Nanobody design against a Gemmatimonadota bS18 acetyltransferase

The site posed a problem of mixed chemistry. A helix with exposed hydrophobic side chains lay beside a strand with backbone groups available for hydrogen bonding, and both acidic and basic residues surrounded them. A binder had to cover the greasy surface while accommodating charges of either sign. The target was the [ribosomal protein bS18]-alanine N-acetyltransferase from Gemmatimonadota, possibly just one domain of it. All structures were computed, and every effect on binding was judged from a model's assessment of the interface, not from measurement.

Target sequence: MMQIENDSFSVPWSATTFQGLLRRSDADMIAAEREDRLVGYAIAWTVIDQAEIGNVAIDRAARGGGMGRLLVESMVERLRLRGVRECFLEVRESNTVAQELYRSCGFEAVGRRRGYYNEPVEDALVMRLRLAETA

Starting nanobody: QVQLQESGGGLVQPGGSLRLSCTASESISRIRLAGWYRQISGKERELVARIFSISGRTDYSDSVKGRFTITRDNTKNTVYLQMNSLKRGDTAVYYCNAVVLRGDILEDIWGQGTQVTVSS

Co-folded model of the target and the binder:
Amino acid sequence: MMQIENDSFSVPWSATTFQGLLRRSDADMIAAEREDRLVGYAIAWTVIDQAEIGNVAIDRAARGGGMGRLLVESMVERLRLRGVRECFLEVRESNTVAQELYRSCGFEAVGRRRGYYNEPVEDALVMRLRLAETA
Amino acid sequence: QVQLQESGGGLVQPGGSLRLSCTASESISRIRLAGWYRQISGKERELVARIFSISGRTDYSDSVKGRFTITRDNTKNTVYLQMNSLKRGDTAVYYCNAVVLRGDILEDIWGQGTQVTVSS
Repeated sequence: MMQIENDSFSVPWSATTFQGLLRRSDADMIAAEREDRLVGYAIAWTVIDQAEIGNVAIDRAARGGGMGRLLVESMVERLRLRGVRECFLEVRESNTVAQELYRSCGFEAVGRRRGYYNEPVEDALVMRLRLAETA
Repeated sequence: QVQLQESGGGLVQPGGSLRLSCTASESISRIRLAGWYRQISGKERELVARIFSISGRTDYSDSVKGRFTITRDNTKNTVYLQMNSLKRGDTAVYYCNAVVLRGDILEDIWGQGTQVTVSS
């Protein structure tokens, strides 16, 4: 599962077109657009009151402008409004930039999955954000 | 479509103060990020200050930290930039920027710009 990436978007798609290609009835997507071109997105899946953010991608040219935080915060708020109580994600152990972003958004490490990623093989850090009150 | 209207620019002496305002045509609660950029003549547009709506986090460029303050007033759909201790190097066109979540799409919106000139 892809987390925050160094990829450049090689095809200049609009956010609306990209949503059409990726949309499934059981997923949420928030996209970011500049000058009618997709520059980032976040995708999440929800089952009952738990969600998983499965992808956050930002075009290289859009990095450093706060877009990663904006996508994560906007998705989390969307999930909260839908009644989600816990949100999970996996991130490569080597991806310290993404981990720091997620921690600054309130995610905490709760586990590890050995050999979860391929090319190269790498462990995943599992992170969780609690959205519901403890009472 | 969201529109941004800036005001508050003008001519001021070094050491003076100005307050810029940016009013959005749409509720500020739909704005996820608002901020100010500036373009100094002959240079590319650069971040001055921004505020994230959900977290309340603010970011400032190093050149303005301690002198400029960004705030928002949800009742007026307005974002302010208080600029104190102005220097000649702050002379620029200042642009309001907002990122609005419309449906599933975050969209950048820019104002027309307002001139700030710091000169005797």

Residues were numbered sequentially along each chain, without an antibody numbering scheme. At the start, the nanobody's CDR2 lay against the target helix around Arg69, Leu70 and Glu73, while CDR3 paired with the target strand at Ala31 and Glu33. Each variant was made from the baseline, the best design up to that point, and compared with it.

Changing Ser53 to Leu in CDR2 was predicted to be helpful. Neither side chain held a steady contact with the target, and the only other change was that the binder's Phe52 lost its contact with target Leu70. The contacts did not explain the gain. Leu53 entered the baseline.

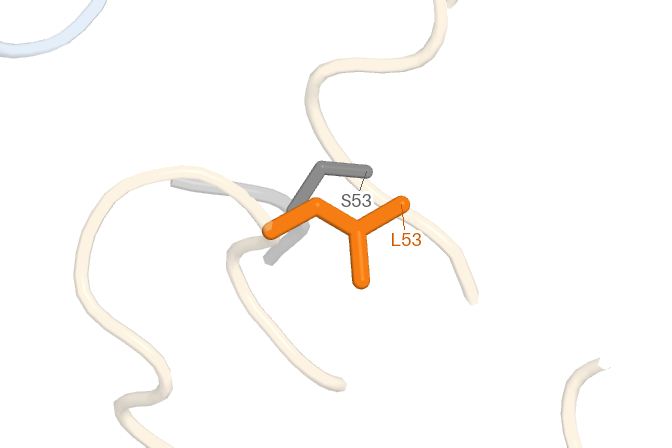
Ser53 to Leu, with the old side chain in gray and the new one in orange; target residues, blue in these close-ups, were too distant to be drawn here. In every panel, a dashed line is a polar contact in that particular model; only those that persist from model to model count as bonds in the text.

Arg50 to Tyr, also in CDR2, was predicted to be very harmful. The arginine had donated a hydrogen bond to the backbone of target Gly65, in the loop leading into the helix. Tyrosine rested against Gly65 and Gly66 without that bond. The binder's Phe52 regained target Leu70, but its Ile54 lost target Glu77. A flexible donor probably suited this exposed backbone better than a rigid ring did. Arg50 stayed.

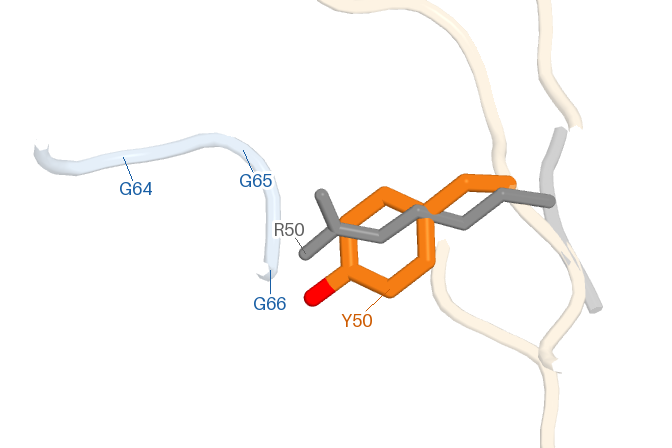
Arg50 to Tyr beside target Gly64, Gly65 and Gly66.

For Val99 to Phe in CDR3, the prediction was a helpful effect. Valine had touched only target Leu70, whereas the ring also reached Met67. Elsewhere, the binder's Asp108 gained a backbone hydrogen bond with target Glu33, and its Asp104 settled against target Gln19. The larger side chain plausibly covered more of the hydrophobic helix surface and steadied CDR3 along the strand. Phe99 was carried forward.

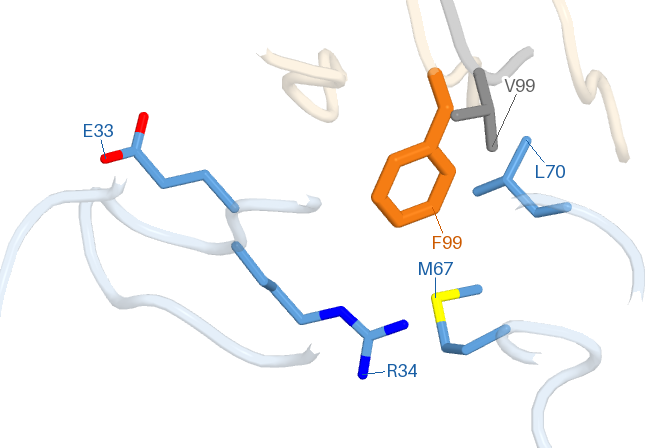
Val99 to Phe among target Glu33, Arg34, Met67 and Leu70.

Leu33 to Val in CDR1 came out as harmful in the prediction. Both residues touched target Leu70, and the only contact lost was an unfavorable approach between the binder's Glu107 and target Glu33. These changes did not account for the result, although the shorter valine may have fitted less snugly. The baseline kept leucine.

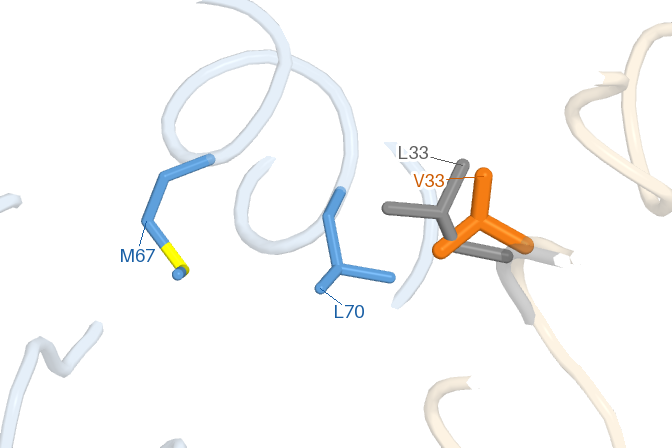
Leu33 to Val near target Met67 and Leu70.

Lengthening Asp104 to Glu in CDR3 was predicted to be harmful. Glutamate preserved the salt bridge to target Arg78, the hydrogen bond to Gln19 and the backbone pairing with Ala31, and it remained near the like-charged Asp28. It lay against Met29, where aspartate had lain against Gln19. With the polar bonds intact, the cause was unclear, though the extra methylene may have been awkward to accommodate. Asp104 was retained.

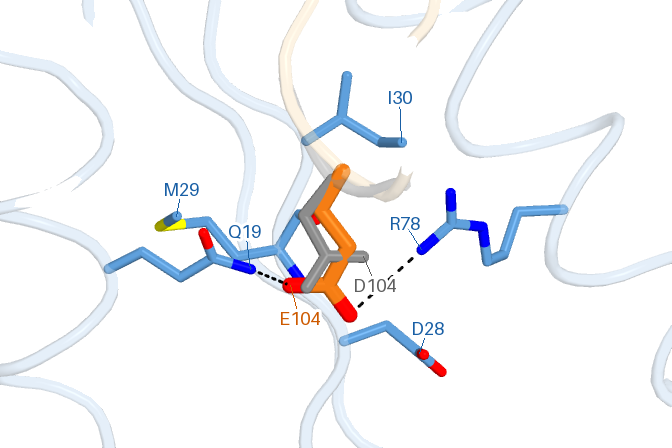
Asp104 to Glu with target Gln19, Asp28, Met29, Ile30 and Arg78.

Ile105 to Thr, at the next CDR3 position, was predicted to be helpful. Isoleucine had touched target Ala15. Threonine kept that contact, added Glu33 and formed a hydrogen bond to Gln19, whose side chain lost its contacts with the binder's Asp104. Target Arg34 also gained a hydrogen bond from the binder's Tyr37 and a contact with its Phe99. The hydroxyl may have suited this partly polar spot, but the gain could also have come from the surrounding adjustments. Thr105 joined the baseline.

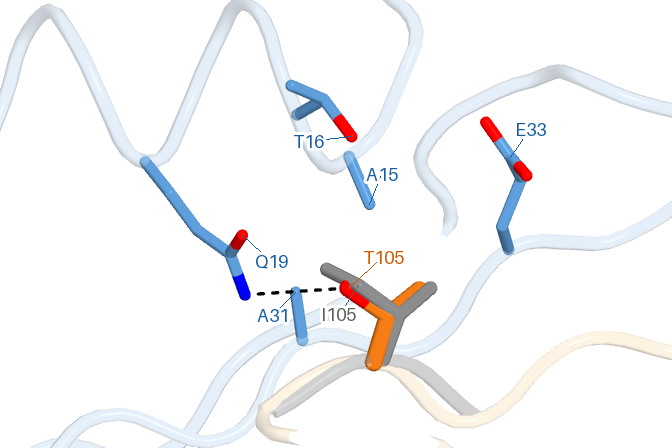
Ile105 to Thr with target Ala15, Thr16, Gln19, Ala31 and Glu33.

The prediction for Arg32 to Ile in CDR1 was strongly harmful. Arginine had only grazed target Leu70 and Ser74. Isoleucine pressed directly on Leu70, but the binder's Leu33 and Phe52, both touching Leu70 in this baseline, lost hold of it. The bond from the binder's Tyr37 to target Arg34 also disappeared. The branched newcomer appeared to disrupt better packing than it supplied, and it removed a positive charge near an acidic stretch of the helix. The mutation was dropped.

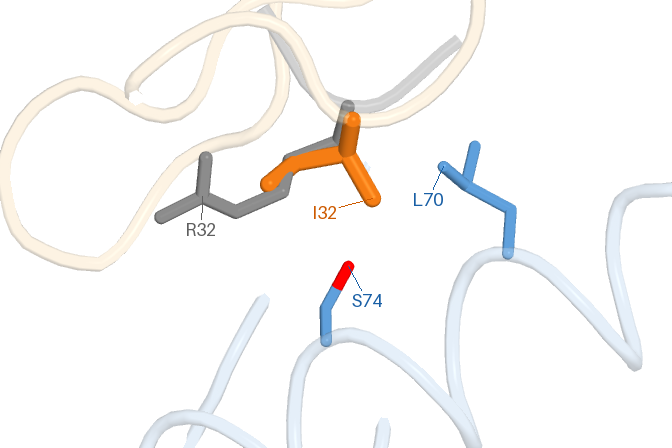
Arg32 to Ile beside target Leu70 and Ser74.

Replacing Arg57 with Ile in CDR2 was predicted to be harmful. The arginine had lain against target Arg69 despite their like charges. Isoleucine removed that repulsion but only brushed Arg69 and Glu73, and the binder's Tyr37 again lost its hydrogen bond. Contact along the long arginine side chain was apparently worth more than the repulsion cost, so Arg57 remained.

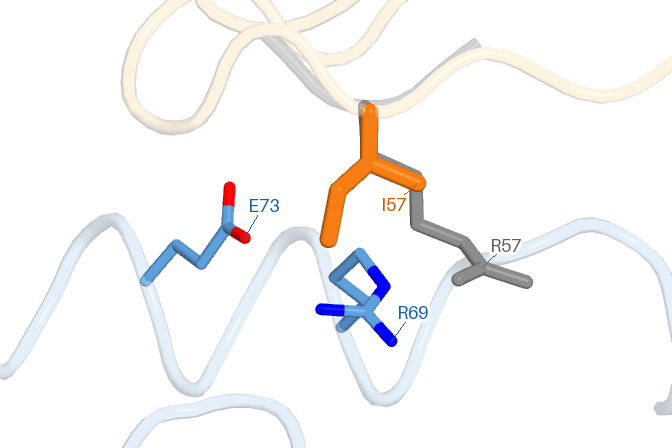
Arg57 to Ile near target Arg69 and Glu73.

Asp104 to Val was predicted to have a harmful effect. In this baseline, aspartate made the salt bridge to target Arg78 and a backbone hydrogen bond to Gln19. Valine lost both, kept the pairing with Ala31 and touched Met29, while the binder's Tyr37 let go of target Arg34. A small hydrophobic contact seemed a poor exchange for a well-placed charge, and the baseline did not change.

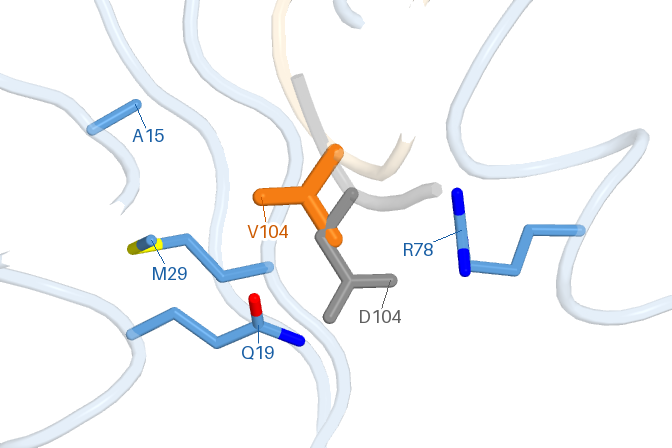
Asp104 to Val with target Ala15, Gln19, Met29 and Arg78.

Asp104 to Met was likewise harmful by prediction. The longer, flexible side chain produced the same pattern as valine, meeting target Met29 and keeping Ala31 while the Arg78, Gln19 and Tyr37 interactions vanished. Since glutamate had also fallen short with the salt bridge intact, the position seemed to need both the charge and the short reach of aspartate, which stayed.

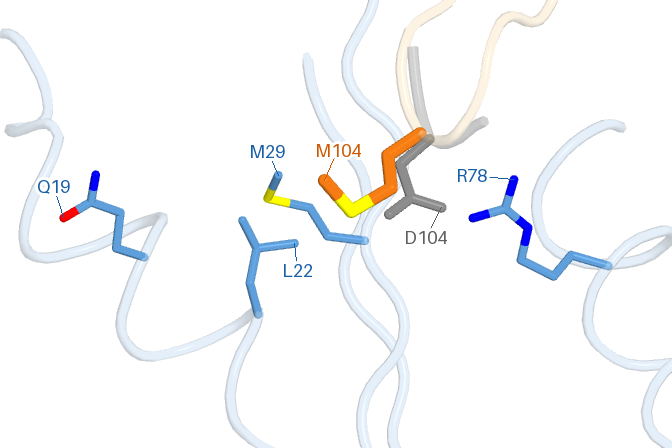
Asp104 to Met with target Gln19, Leu22, Met29 and Arg78.

Phe52 to Val in CDR2 was predicted to be severely harmful. The ring had spanned target Gly66, Arg69 and Leu70 at the start of the helix, where glycine's lack of a side chain left room for a broad, flat group. The variant could not be placed reliably on the target, so its contacts were unknown. Valine was presumably too small to serve as that anchor. Phe52 was kept.

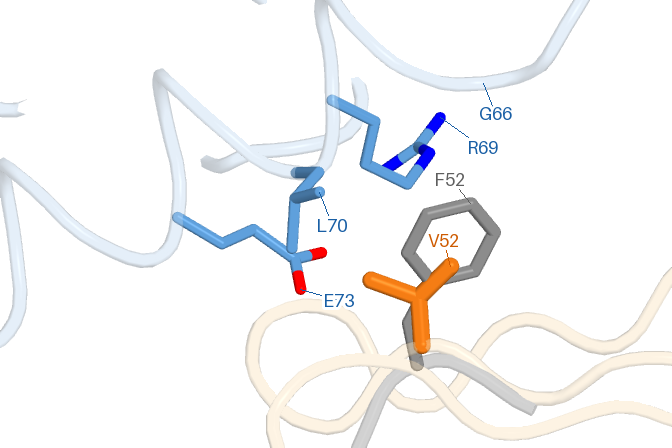
Phe52 to Val, laid onto the earlier design's pose, with target Gly66, Arg69, Leu70 and Glu73.

The model also found Phe99 to Gly highly harmful. Phenylalanine had linked target Arg34 on the strand with Met67 and Leu70 on the helix, and with glycine no trustworthy binding arrangement emerged. The order of phenylalanine, then valine, then glycine suggested that hydrophobic bulk mattered here, although glycine may also have loosened CDR3. The ring stayed in the baseline.

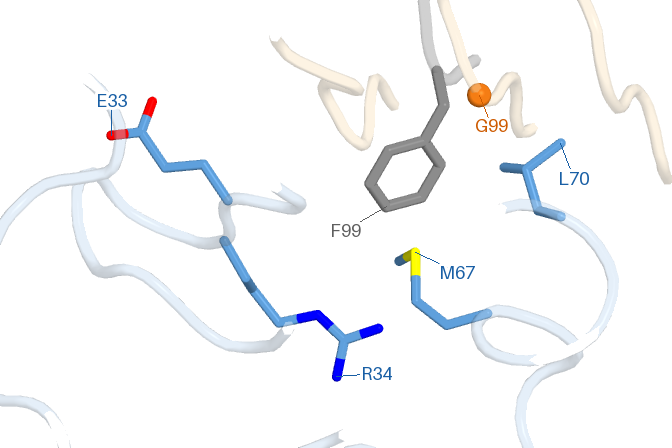
Phe99 to Gly with target Glu33, Arg34, Met67 and Leu70.

Arg32 to Lys was predicted to be harmless, with no clear benefit. Lysine formed a salt bridge to target Glu77, which arginine had not, but target Arg34 lost its contacts with the binder's Tyr37 and Phe99. Set beside the isoleucine result, this suggested that a long, positive side chain suited the position, whichever basic residue supplied it. Arg32 remained.

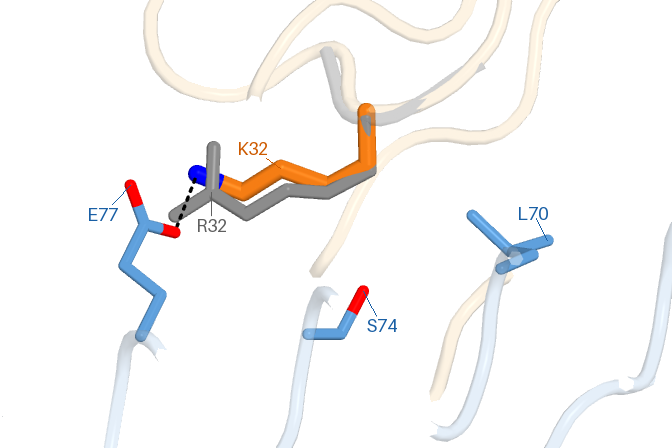
Arg32 to Lys near target Leu70, Ser74 and Glu77.

Shortening Asn97 to Ser at the base of CDR3 was predicted to be harmful. Asparagine had made only glancing contact with target Arg34, and serine made none that held. The binder also lost hydrogen bonds from Tyr37 to target Arg34 and from Asp108 to the backbone of target Glu35. Asn97 may therefore have worked indirectly by positioning its neighbors, and it was retained.

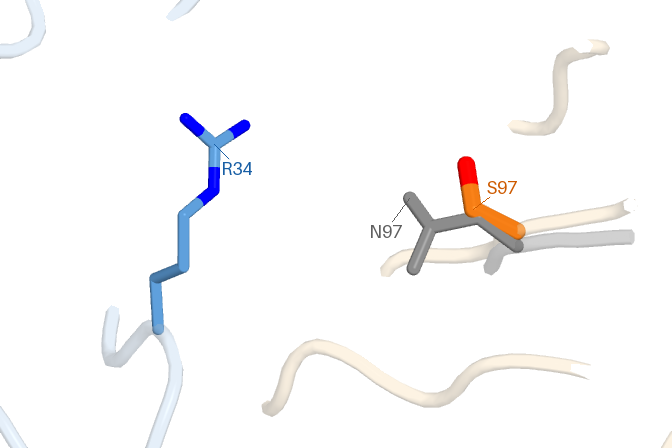
Asn97 to Ser beside target Arg34.

The charge reversal Glu107 to Arg in CDR3 was predicted to be helpful. Glutamate had sat close to target Glu33, acid against acid. Arginine lay along that side chain and formed a salt bridge with it. Turning repulsion into attraction, right beside the paired backbones, was the likely source of the gain. Arg107 became part of the baseline.

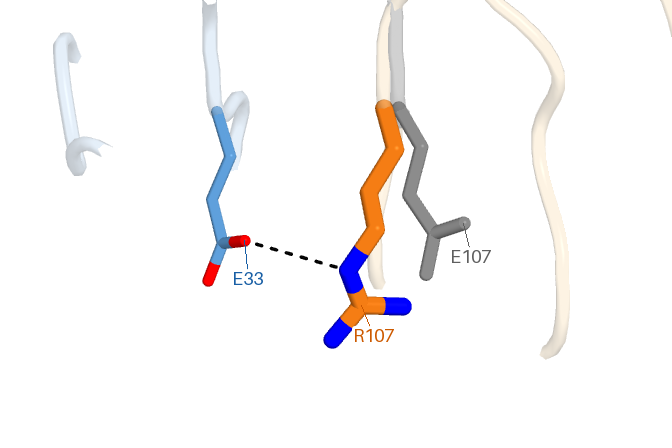
Glu107 to Arg beside target Glu33.

Phe52 to Val, tried again with Arg107 present, was once more predicted to be very harmful. Without the ring across target Gly66, Arg69 and Leu70, the model again failed to settle on a placement. The new CDR3 salt bridge evidently could not compensate for that loss on the helix, and Phe52 stayed.

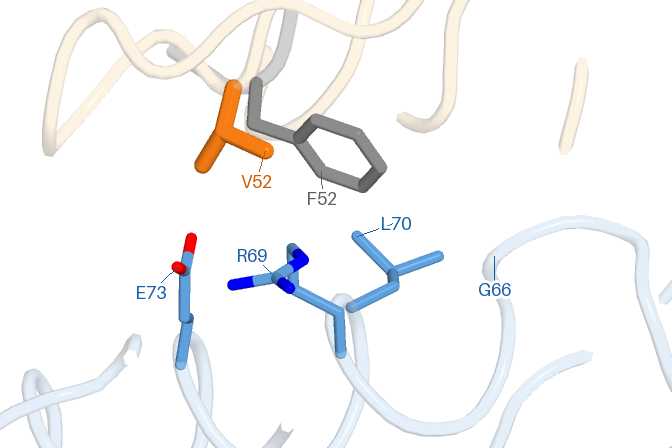
Phe52 to Val in the Arg107 background, with target Gly66, Arg69, Leu70 and Glu73.

Reverting Thr105 to Ile was harmless in the prediction, leaving the design about level. By now threonine touched only target Glu33, having lost its hydrogen bond to Gln19, and isoleucine made the same contact. Threonine's earlier advantage thus seemed to depend on its surroundings. The baseline kept Thr105.

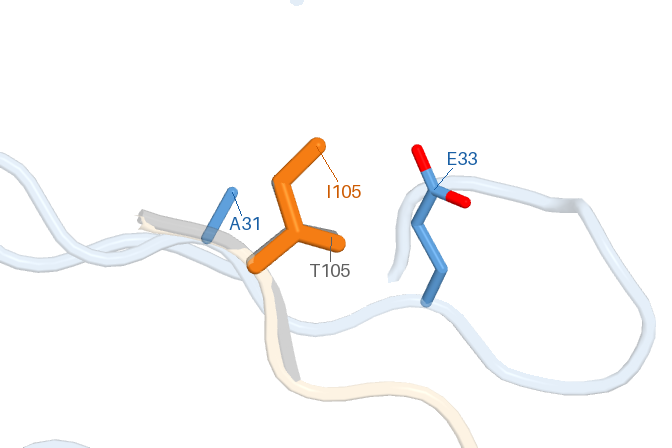
Thr105 to Ile near target Ala31 and Glu33.

The best design combined Ser53 to Leu, Val99 to Phe, Ile105 to Thr and Glu107 to Arg. It was predicted to bind far better than the starting nanobody, and its interface was modelled with confidence.

Final nanobody: QVQLQESGGGLVQPGGSLRLSCTASESISRIRLAGWYRQISGKERELVARIFLISGRTDYSDSVKGRFTITRDNTKNTVYLQMNSLKRGDTAVYYCNAFVLRGDTLRDIWGQGTQVTVSS

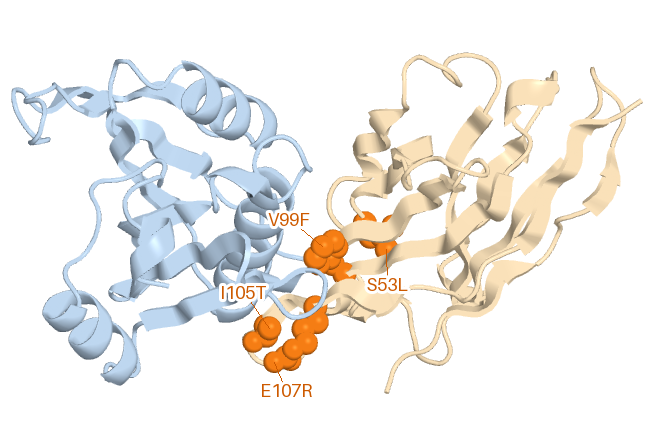
The whole final complex, with the target in pale blue, the binder in pale orange and the side chains that differ from the start as orange spheres.

On the helix, the predictions favored broad hydrophobic cover of target Met67 and Leu70 and the neighboring Gly66 and Arg69. The binder's aromatic Phe52 and Phe99 were central to that cover, with Leu33 alongside. Around it, they favored Arg50 bonding to the target's Gly65 backbone, the long Arg57 against target Arg69, and arginine or lysine at binder position 32. The binder's Ile54 and Ser55 met target Glu73, but were never varied.

Along the strand, the favored design paired the CDR3 backbone with target Ala31 and Glu33, and placed the binder's untested Leu106 against target Ile30, Ala32 and Leu70. It matched charges with a short aspartate at 104 for target Arg78 and an arginine at 107 for target Glu33. Asparagine was preferred to serine at 97, position 105 ultimately accepted threonine or isoleucine, and Leu53 helped for no visible reason. The predictions argued against shrinking the hydrophobic anchors, lengthening or neutralizing Asp104, facing target Glu33 with an acid, and trading the arginines at binder positions 32, 50 and 57 for branched or aromatic side chains.